# A helical minibinder against a gammaproteobacterial HD domain protein

The target is an HD domain-containing protein from Gammaproteobacteria.

Target sequence: MSSNKLLIKSLDLASKYHAQQKRKSDESPYINHLIEVAVLLTDIAEIDENDELCAAILHDILEDTDITRGEIYKTCGNRVLELVEALTDDKSLSLEERREETLKMLPSKSISVKRIKLADLCSNACTIPSGWSPERKVDYFFWLDQVADICAISSLSLYNEYLKRRAEYFSK

The starting design is a 64-residue minibinder: NPEIDRLYRQVGRYIILYRRLRNLRMANGGLAARYRRRQRRVRRKAHRAYRQAFKLAAEEAAAR

Co-folded model of the target and the binder:
Amino acid sequence: MSSNKLLIKSLDLASKYHAQQKRKSDESPYINHLIEVAVLLTDIAEIDENDELCAAILHDILEDTDITRGEIYKTCGNRVLELVEALTDDKSLSLEERREETLKMLPSKSISVKRIKLADLCSNACTIPSGWSPERKVDYFFWLDQVADICAISSLSLYNEYLKRRAEYFSK
Amino acid sequence: NPEIDRLYRQVGRYIILYRRLRNLRMANGGLAARYRRRQRRVRRKAHRAYRQAFKLAAEEAAAR
Repeated sequence: MSSNKLLIKSLDLASKYHAQQKRKSDESPYINHLIEVAVLLTDIAEIDENDELCAAILHDILEDTDITRGEIYKTCGNRVLELVEALTDDKSLSLEERREETLKMLPSKSISVKRIKLADLCSNACTIPSGWSPERKVDYFFWLDQVADICAISSLSLYNEYLKRRAEYFSK
Repeated sequence: NPEIDRLYRQVGRYIILYRRLRNLRMANGGLAARYRRRQRRVRRKAHRAYRQAFKLAAEEAAAR
């Protein structure tokens, strides 16, 4: 009961705060990405820890919305807040600067953070917008592969799923 | 497709090398410019392998 309540509360927060946000790939509701990340953790990585699953559902909420840290803490607790904070980029930096900062800092982050990031990569690998130039797609995969290399230790099954999805994209 | 598989493995090797060069750059400030130059060369090689893999995959899809 309490574990289900925590997951439901995280979905409620995500649905409210991301309500108008769409995925760049196909303009579908952004929450579809967040649910898929949680599904990858449960089904592929076999994670049953609710704090990690909640953090996966909420992993972009600080970066993309005006939610406060206090609201995350009150609703989901400290461990969820810490995981979400570790997954949040500094939006004042350029994209290139954010990517360099991520590659610098990610090796020292927890196994849970790495696992969420790897599931996030799996979700992104198969949803690259069709309108992107080949150069943009290549640059994006170069980024994804660097992150996957760092995060592979967190879950061999997610890493293999990422490689599978990447290969499927190349076959399209 | 064996050629696409080969290109995936080549990219994998470039990703590992790129990370190792970043680590060397961060650890050796006096040589940072040298390691950045090597990183750029590795990035270009990786990008070339990706483009070739995309081209081959598109050709296979079109043949369907």

The site lies on target helices and mixes nonpolar side chains, including L103, V138, F142 and F170, with the acids E100, D139, D145 and D149. Two binder helices lie against it.

All structures here are modelled, and all binding outcomes are predicted from them rather than measured. Each mutant is compared with the working design, the highest-ranked sequence up to that point.

## 1. F54W

The substitution F54W, in binder helix 2, scores below the starting design. Phenylalanine rests against target K137, V138, F141 and F170. Tryptophan keeps these contacts except for F141, which suggests that the larger ring fits less well in this setting. F54 stays.

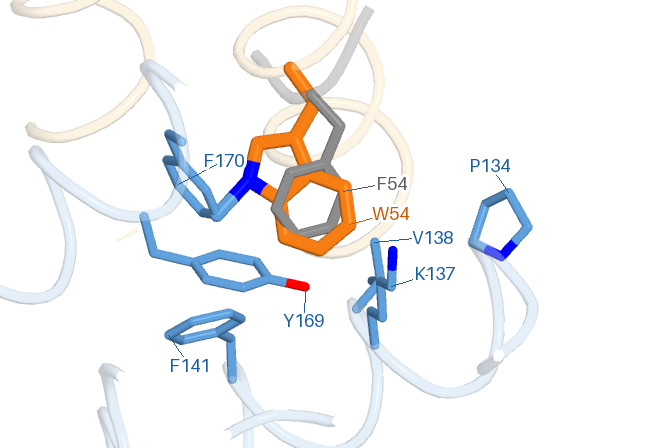
F54W beside target K137, V138, F141 and F170, with the old side chain gray, the new one orange and target residues blue. The close-ups each come from a single predicted structure, whose polar contacts are dashed; a bond that most other predictions lack is treated as absent in the text.

## 2. R22F

With R22F in helix 1, computed binding drops sharply. Arginine lies against target L103 and hydrogen-bonds to Q146, whereas phenylalanine finds no lasting partner. Binder M26 also leaves target K104, and binder Y50 loses its hydrogen bond to the F141 backbone. A new bond from binder H47 to target D139 apparently cannot compensate.

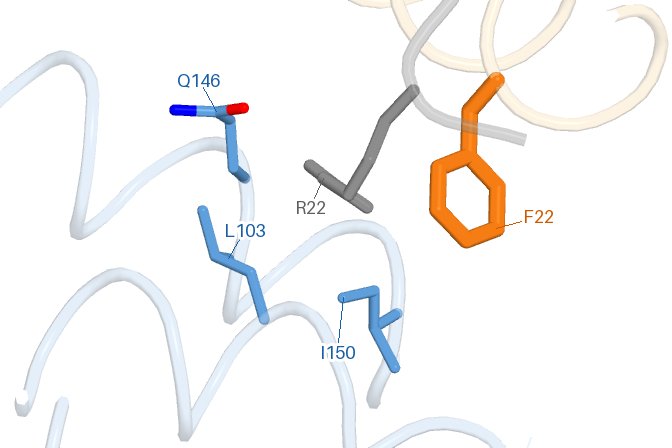
R22F with target L103, Q146 and I150.

## 3. I15T

I15T, in helix 1, ranks higher and enters the working design. Threonine gives up isoleucine's contact with target F142 but stays against D145, Q146 and D149, polar neighbours that plausibly suit a small hydroxyl-bearing side chain.

Helix 2 adjusts too. Binder R43 gains a salt bridge to target D139, and binder Y50 trades its F141 backbone bond for packing against D145 and a hydrogen bond to R166. Binder F54 loses contact with target F141.

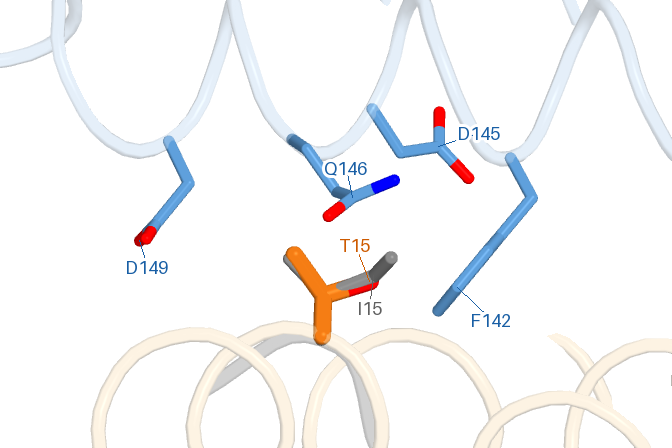
I15T among target F142, D145, Q146 and D149.

## 4. R19E

The modelled interaction gets much weaker with R19E in helix 1. Arginine forms a salt bridge with target D149, while glutamate only grazes Q146 and I150. Binder T15 loses D149 as well. Replacing a complementary charge with a like charge is the probable cause, and R19 is retained.

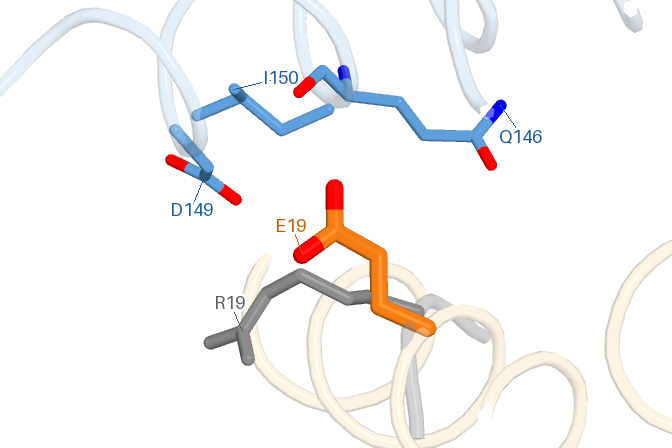
R19E near target Q146, D149 and I150.

## 5. Y8I, Y14L and R43M

Together, Y8I and Y14L in helix 1 and R43M in helix 2 score far below the working design. Beforehand, binder Y8 meets target R166 and A167, Y14 skims F142, and R43 pairs with D139 while leaning on F142. The mutant cannot be placed reliably on the target. Losing the salt bridge may matter, but its effect is inseparable from that of removing the rings.

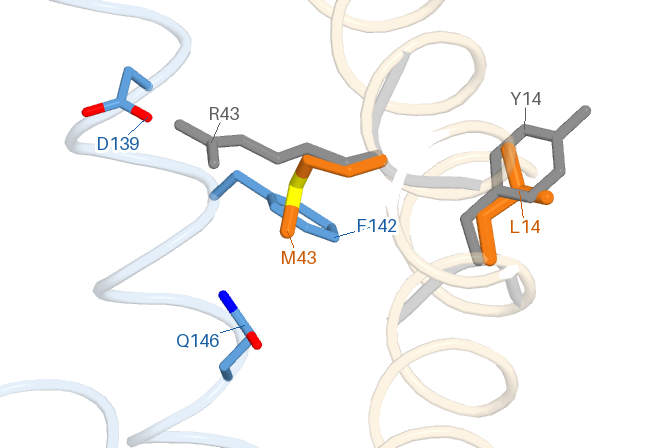
R43M and Y14L laid onto the earlier pose, near target D139, F142 and Q146.

## 6. R36L, R43M and F54L

Combining R36L, R43M and F54L in helix 2 is expected to hurt binding greatly. The original residues contact target E100 (faintly), D139 and F142, and V138 and F170, respectively. The mutant's position is uncertain. R43M is shared with the preceding mutant and is therefore a suspect, although neither isolates it.

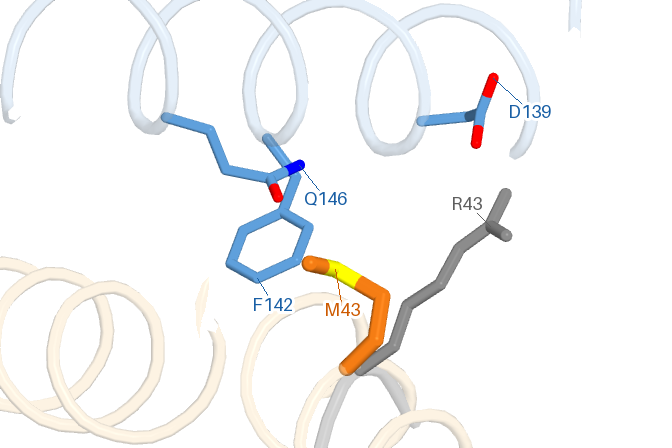
R43M superimposed on the earlier pose, with target D139, F142 and Q146.

## 7. R22F

Made in the design carrying T15, R22F raises computed binding and is carried forward. Here arginine contacts only target L103, whereas phenylalanine spreads across E100, L103 and K104, plausibly using the hydrocarbon stems of the charged residues. Binder R19 gains target I150, though binder R43 loses its salt bridge to D139.

The same substitution ranks far lower in mutant 2, and the backgrounds differ only at position 15. Threonine may seat helix 1 so that the ring can reach this patch.

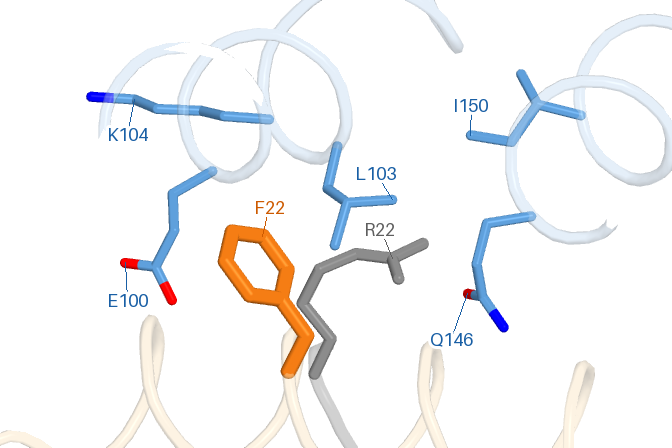
R22F with target E100, L103 and K104.

## 8. I16E

The helix 1 substitution I16E ranks far lower. Isoleucine makes only glancing contact with target D149, yet its replacement leaves no dependable model of the complex. Repulsion between glutamate and D149 is a reasonable inference, so I16 stays.

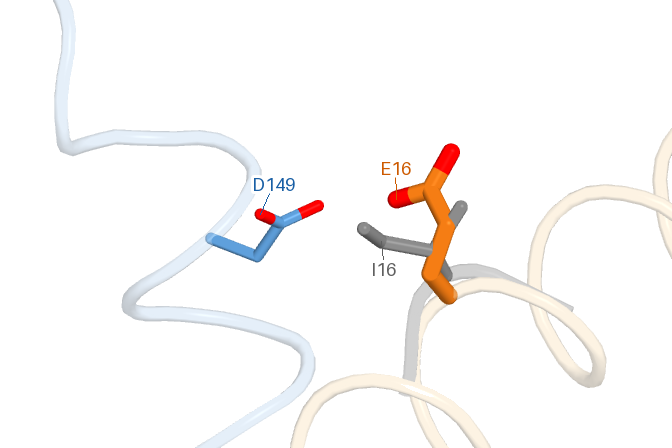
I16E laid onto the earlier pose, beside target D149.

## 9. Y8T, F22I and A57V

Computed binding falls steeply with Y8T, F22I and A57V. In helix 1, threonine merely brushes target R166, where tyrosine covers R166 and A167. Isoleucine keeps L103 but lacks phenylalanine's reach to E100 and K104. In helix 2, valine sits more snugly than alanine against target F170 and S171. The lost aromatic surface may outweigh this and other gains in packing, but no single substitution can be blamed.

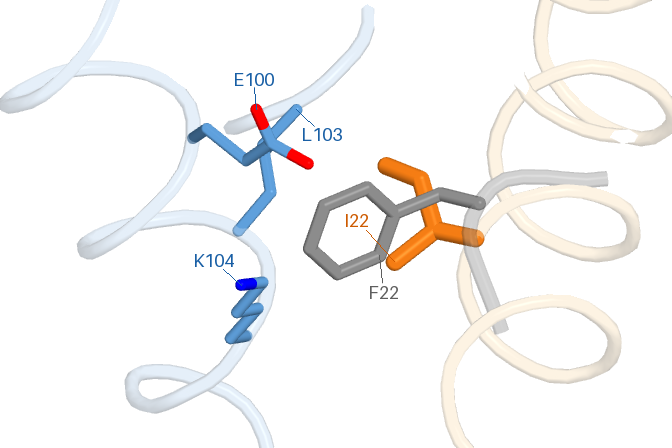
F22I beside target E100, L103 and K104.

## 10. I16V, F22E and H47D

The mutant bearing I16V, F22E and H47D scores far below the working design, and its placement is unresolved. It trims the peripheral I16, removes the F22 ring from the patch around target E100, and replaces helix 2's H47, which lies on target V138, D139 and F142. Both new carboxylates would face target acids, a likely but unseparated source of the penalty.

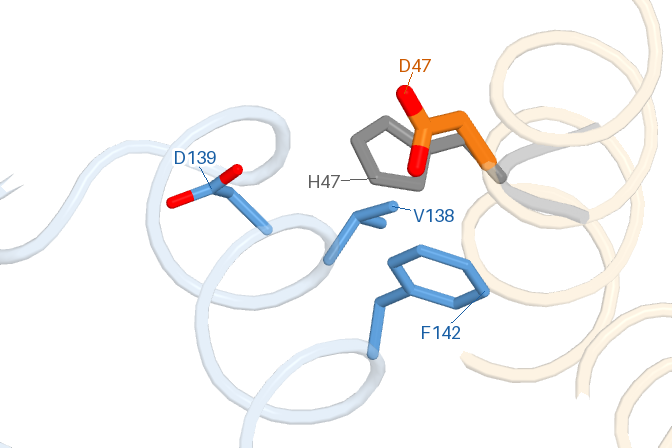
H47D with target V138, D139 and F142.

## 11. R19E

In the design carrying F22, R19E again makes the modelled interaction much weaker. Arginine pairs with target D149 and rests on I150, while the glutamate mutant has no well-defined binding mode. Agreement across both backgrounds supports a preference for positive charge here.

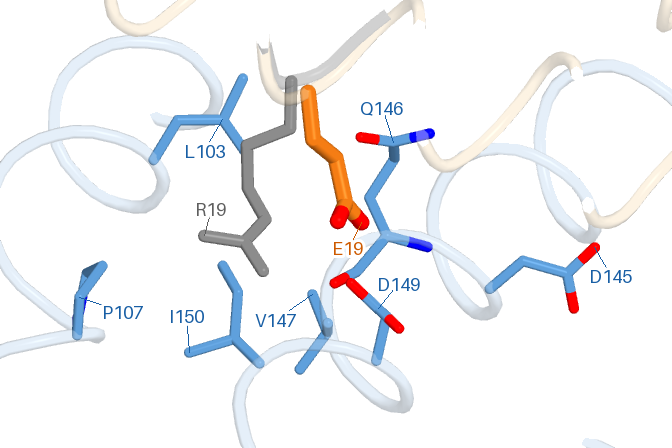
R19E superimposed on the earlier pose, near target Q146, D149 and I150.

## 12. I16R

I16R leaves computed binding essentially unchanged and is not adopted. Like isoleucine, arginine scarcely reaches target D149, and it forms no salt bridge. Read alongside I16E, this suggests an edge position that tolerates a nonpolar or basic residue but disfavors an acid.

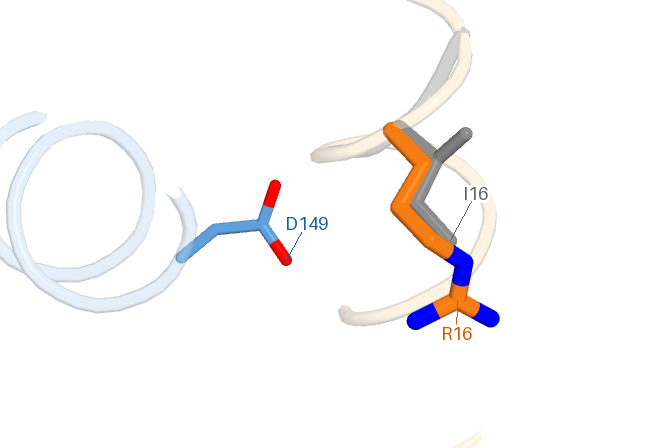
I16R beside target D149.

## 13. R19M, R36N and H47Y

With R19M, R36N and H47Y, the design ranks far lower. In the working design, binder R19 and R36 form salt bridges to target D149 and E100, and binder H47 nestles against V138, D139 and F142. No trustworthy arrangement emerges for the mutant. The loss of positive charge could explain this, as could the bulk of tyrosine.

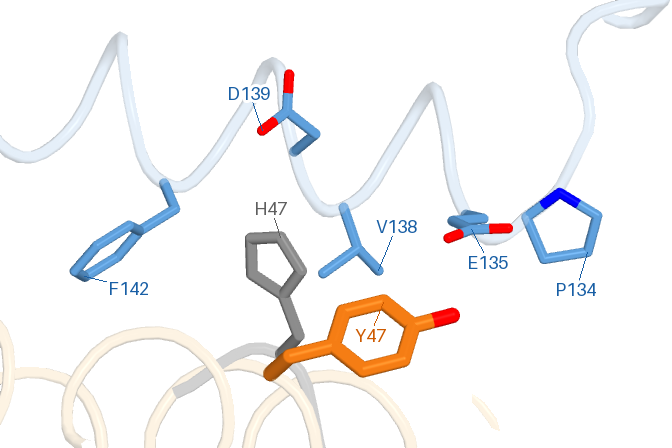
H47Y laid onto the earlier pose, near target V138, D139 and F142.

## 14. Y18A

Y18A, in helix 1, is predicted to hurt binding severely. Tyrosine lies across target F142 and Q146, and with only a methyl group in its place the binder has no clear position on the target. As the sole change, it points to this side chain as an anchor, and Y18 is kept.

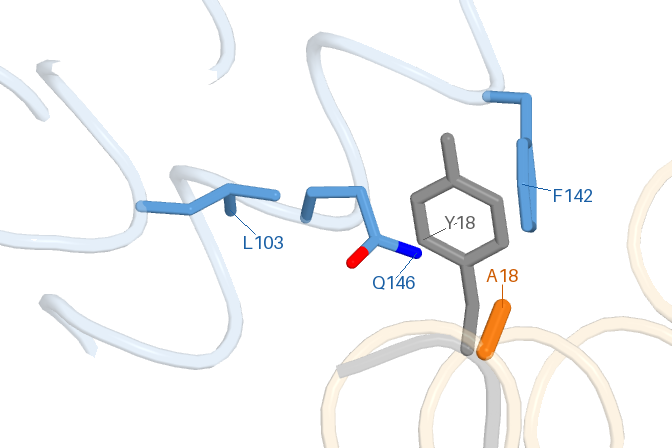
Y18A superimposed on the earlier pose, with target L103, F142 and Q146.

## 15. A57S

A57S, late in helix 2, scores about level with the working design, which keeps alanine. A57 lightly touches target F170 and S171, and serine makes firmer contact with F170. Either small residue seems acceptable at this margin of the interface.

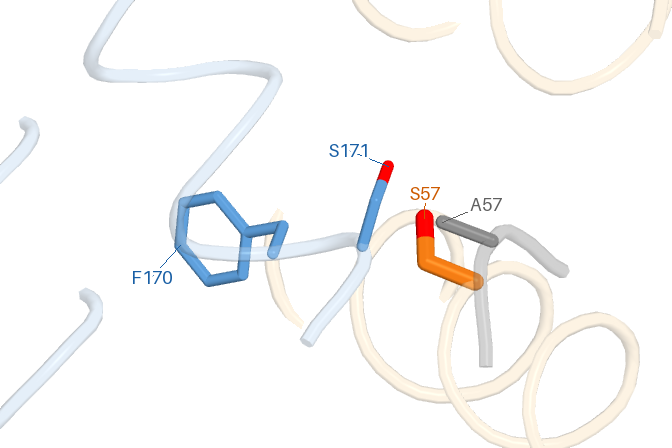
A57S near target F170 and S171.

## 16. T15Q

Computed binding goes down with T15Q. Threonine fits against target D145, Q146 and D149, with a backbone hydrogen bond to Q146. Glutamine instead contacts F142 and D145, hydrogen-bonding to D145 and the F142 backbone. Both isoleucine and glutamine reach F142 and rank below threonine, so compactness may matter more here than added hydrogen bonds.

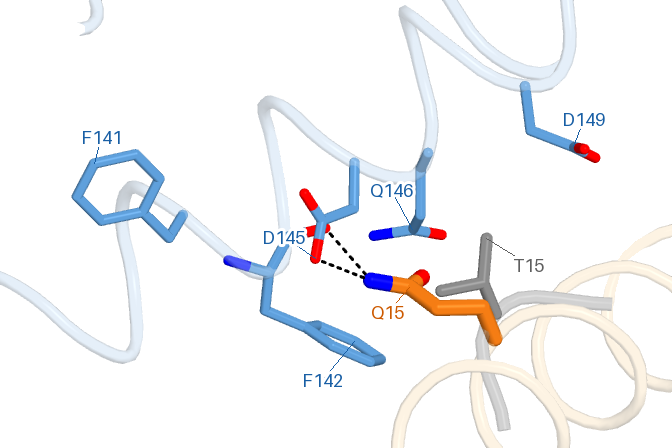
T15Q among target F142, D145, Q146 and D149.

## 17. I16R, A53I and F54W

The combination of I16R, A53I and F54W scores above the working design and replaces it. Binder R16 remains at the fringe of target D149, and I53 in helix 2 just reaches F170, where alanine has no stable contact. F54, by now resting only on F170, gives way to a tryptophan spanning target P134, K137, V138, Y169 and F170. Binder H47 gains a hydrogen bond to D139 but leaves F142, and binder Y50 loses its packing against D145.

The broad tryptophan contact is an appealing explanation. However, F54W alone ranks lower in the starting design, so any benefit probably depends on the accompanying or earlier substitutions.

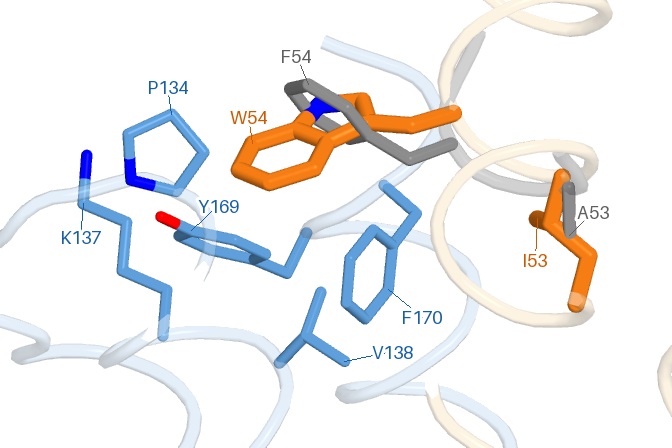
F54W and A53I with target P134, K137, V138, Y169 and F170.

## What the target wants from a binder

The best design overall is mutant 17, which carries I15T, I16R, R22F, A53I and F54W. It ranks far above the start, and its interface is predicted with confidence.

Final sequence: NPEIDRLYRQVGRYTRLYRRLFNLRMANGGLAARYRRRQRRVRRKAHRAYRQIWKLAAEEAAAR

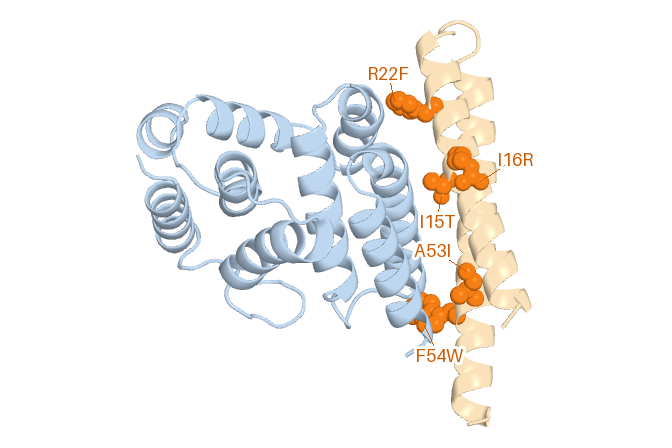
The whole final complex, with the target pale blue, the binder pale orange and side chains that differ from the start as orange spheres.

On binder helix 1, the predictions favor a compact threonine at 15 against target D145, Q146 and D149, tyrosine at 18 over F142, and arginine at 19 paired with D149. Once T15 is present, they favor phenylalanine at 22 on the patch around target L103.

On helix 2, the favored model places H47 against target D139 and lays Y50 across V138, F141, F142 and F170, with hydrogen bonds to D145 and R166. A large aromatic at 54 covers the region around target F170, although tryptophan is favored only in combination. Binder R25 and R36 pair with target E100. The roles of R25, R36, H47 and Y50 rest mainly on modelled contacts, since none is changed alone.

The predictions disfavor acids at binder positions 16 and 19, glutamine or isoleucine in place of T15, and truncation of Y18. Combinations that strip away interface arginines or aromatic rings also rank poorly.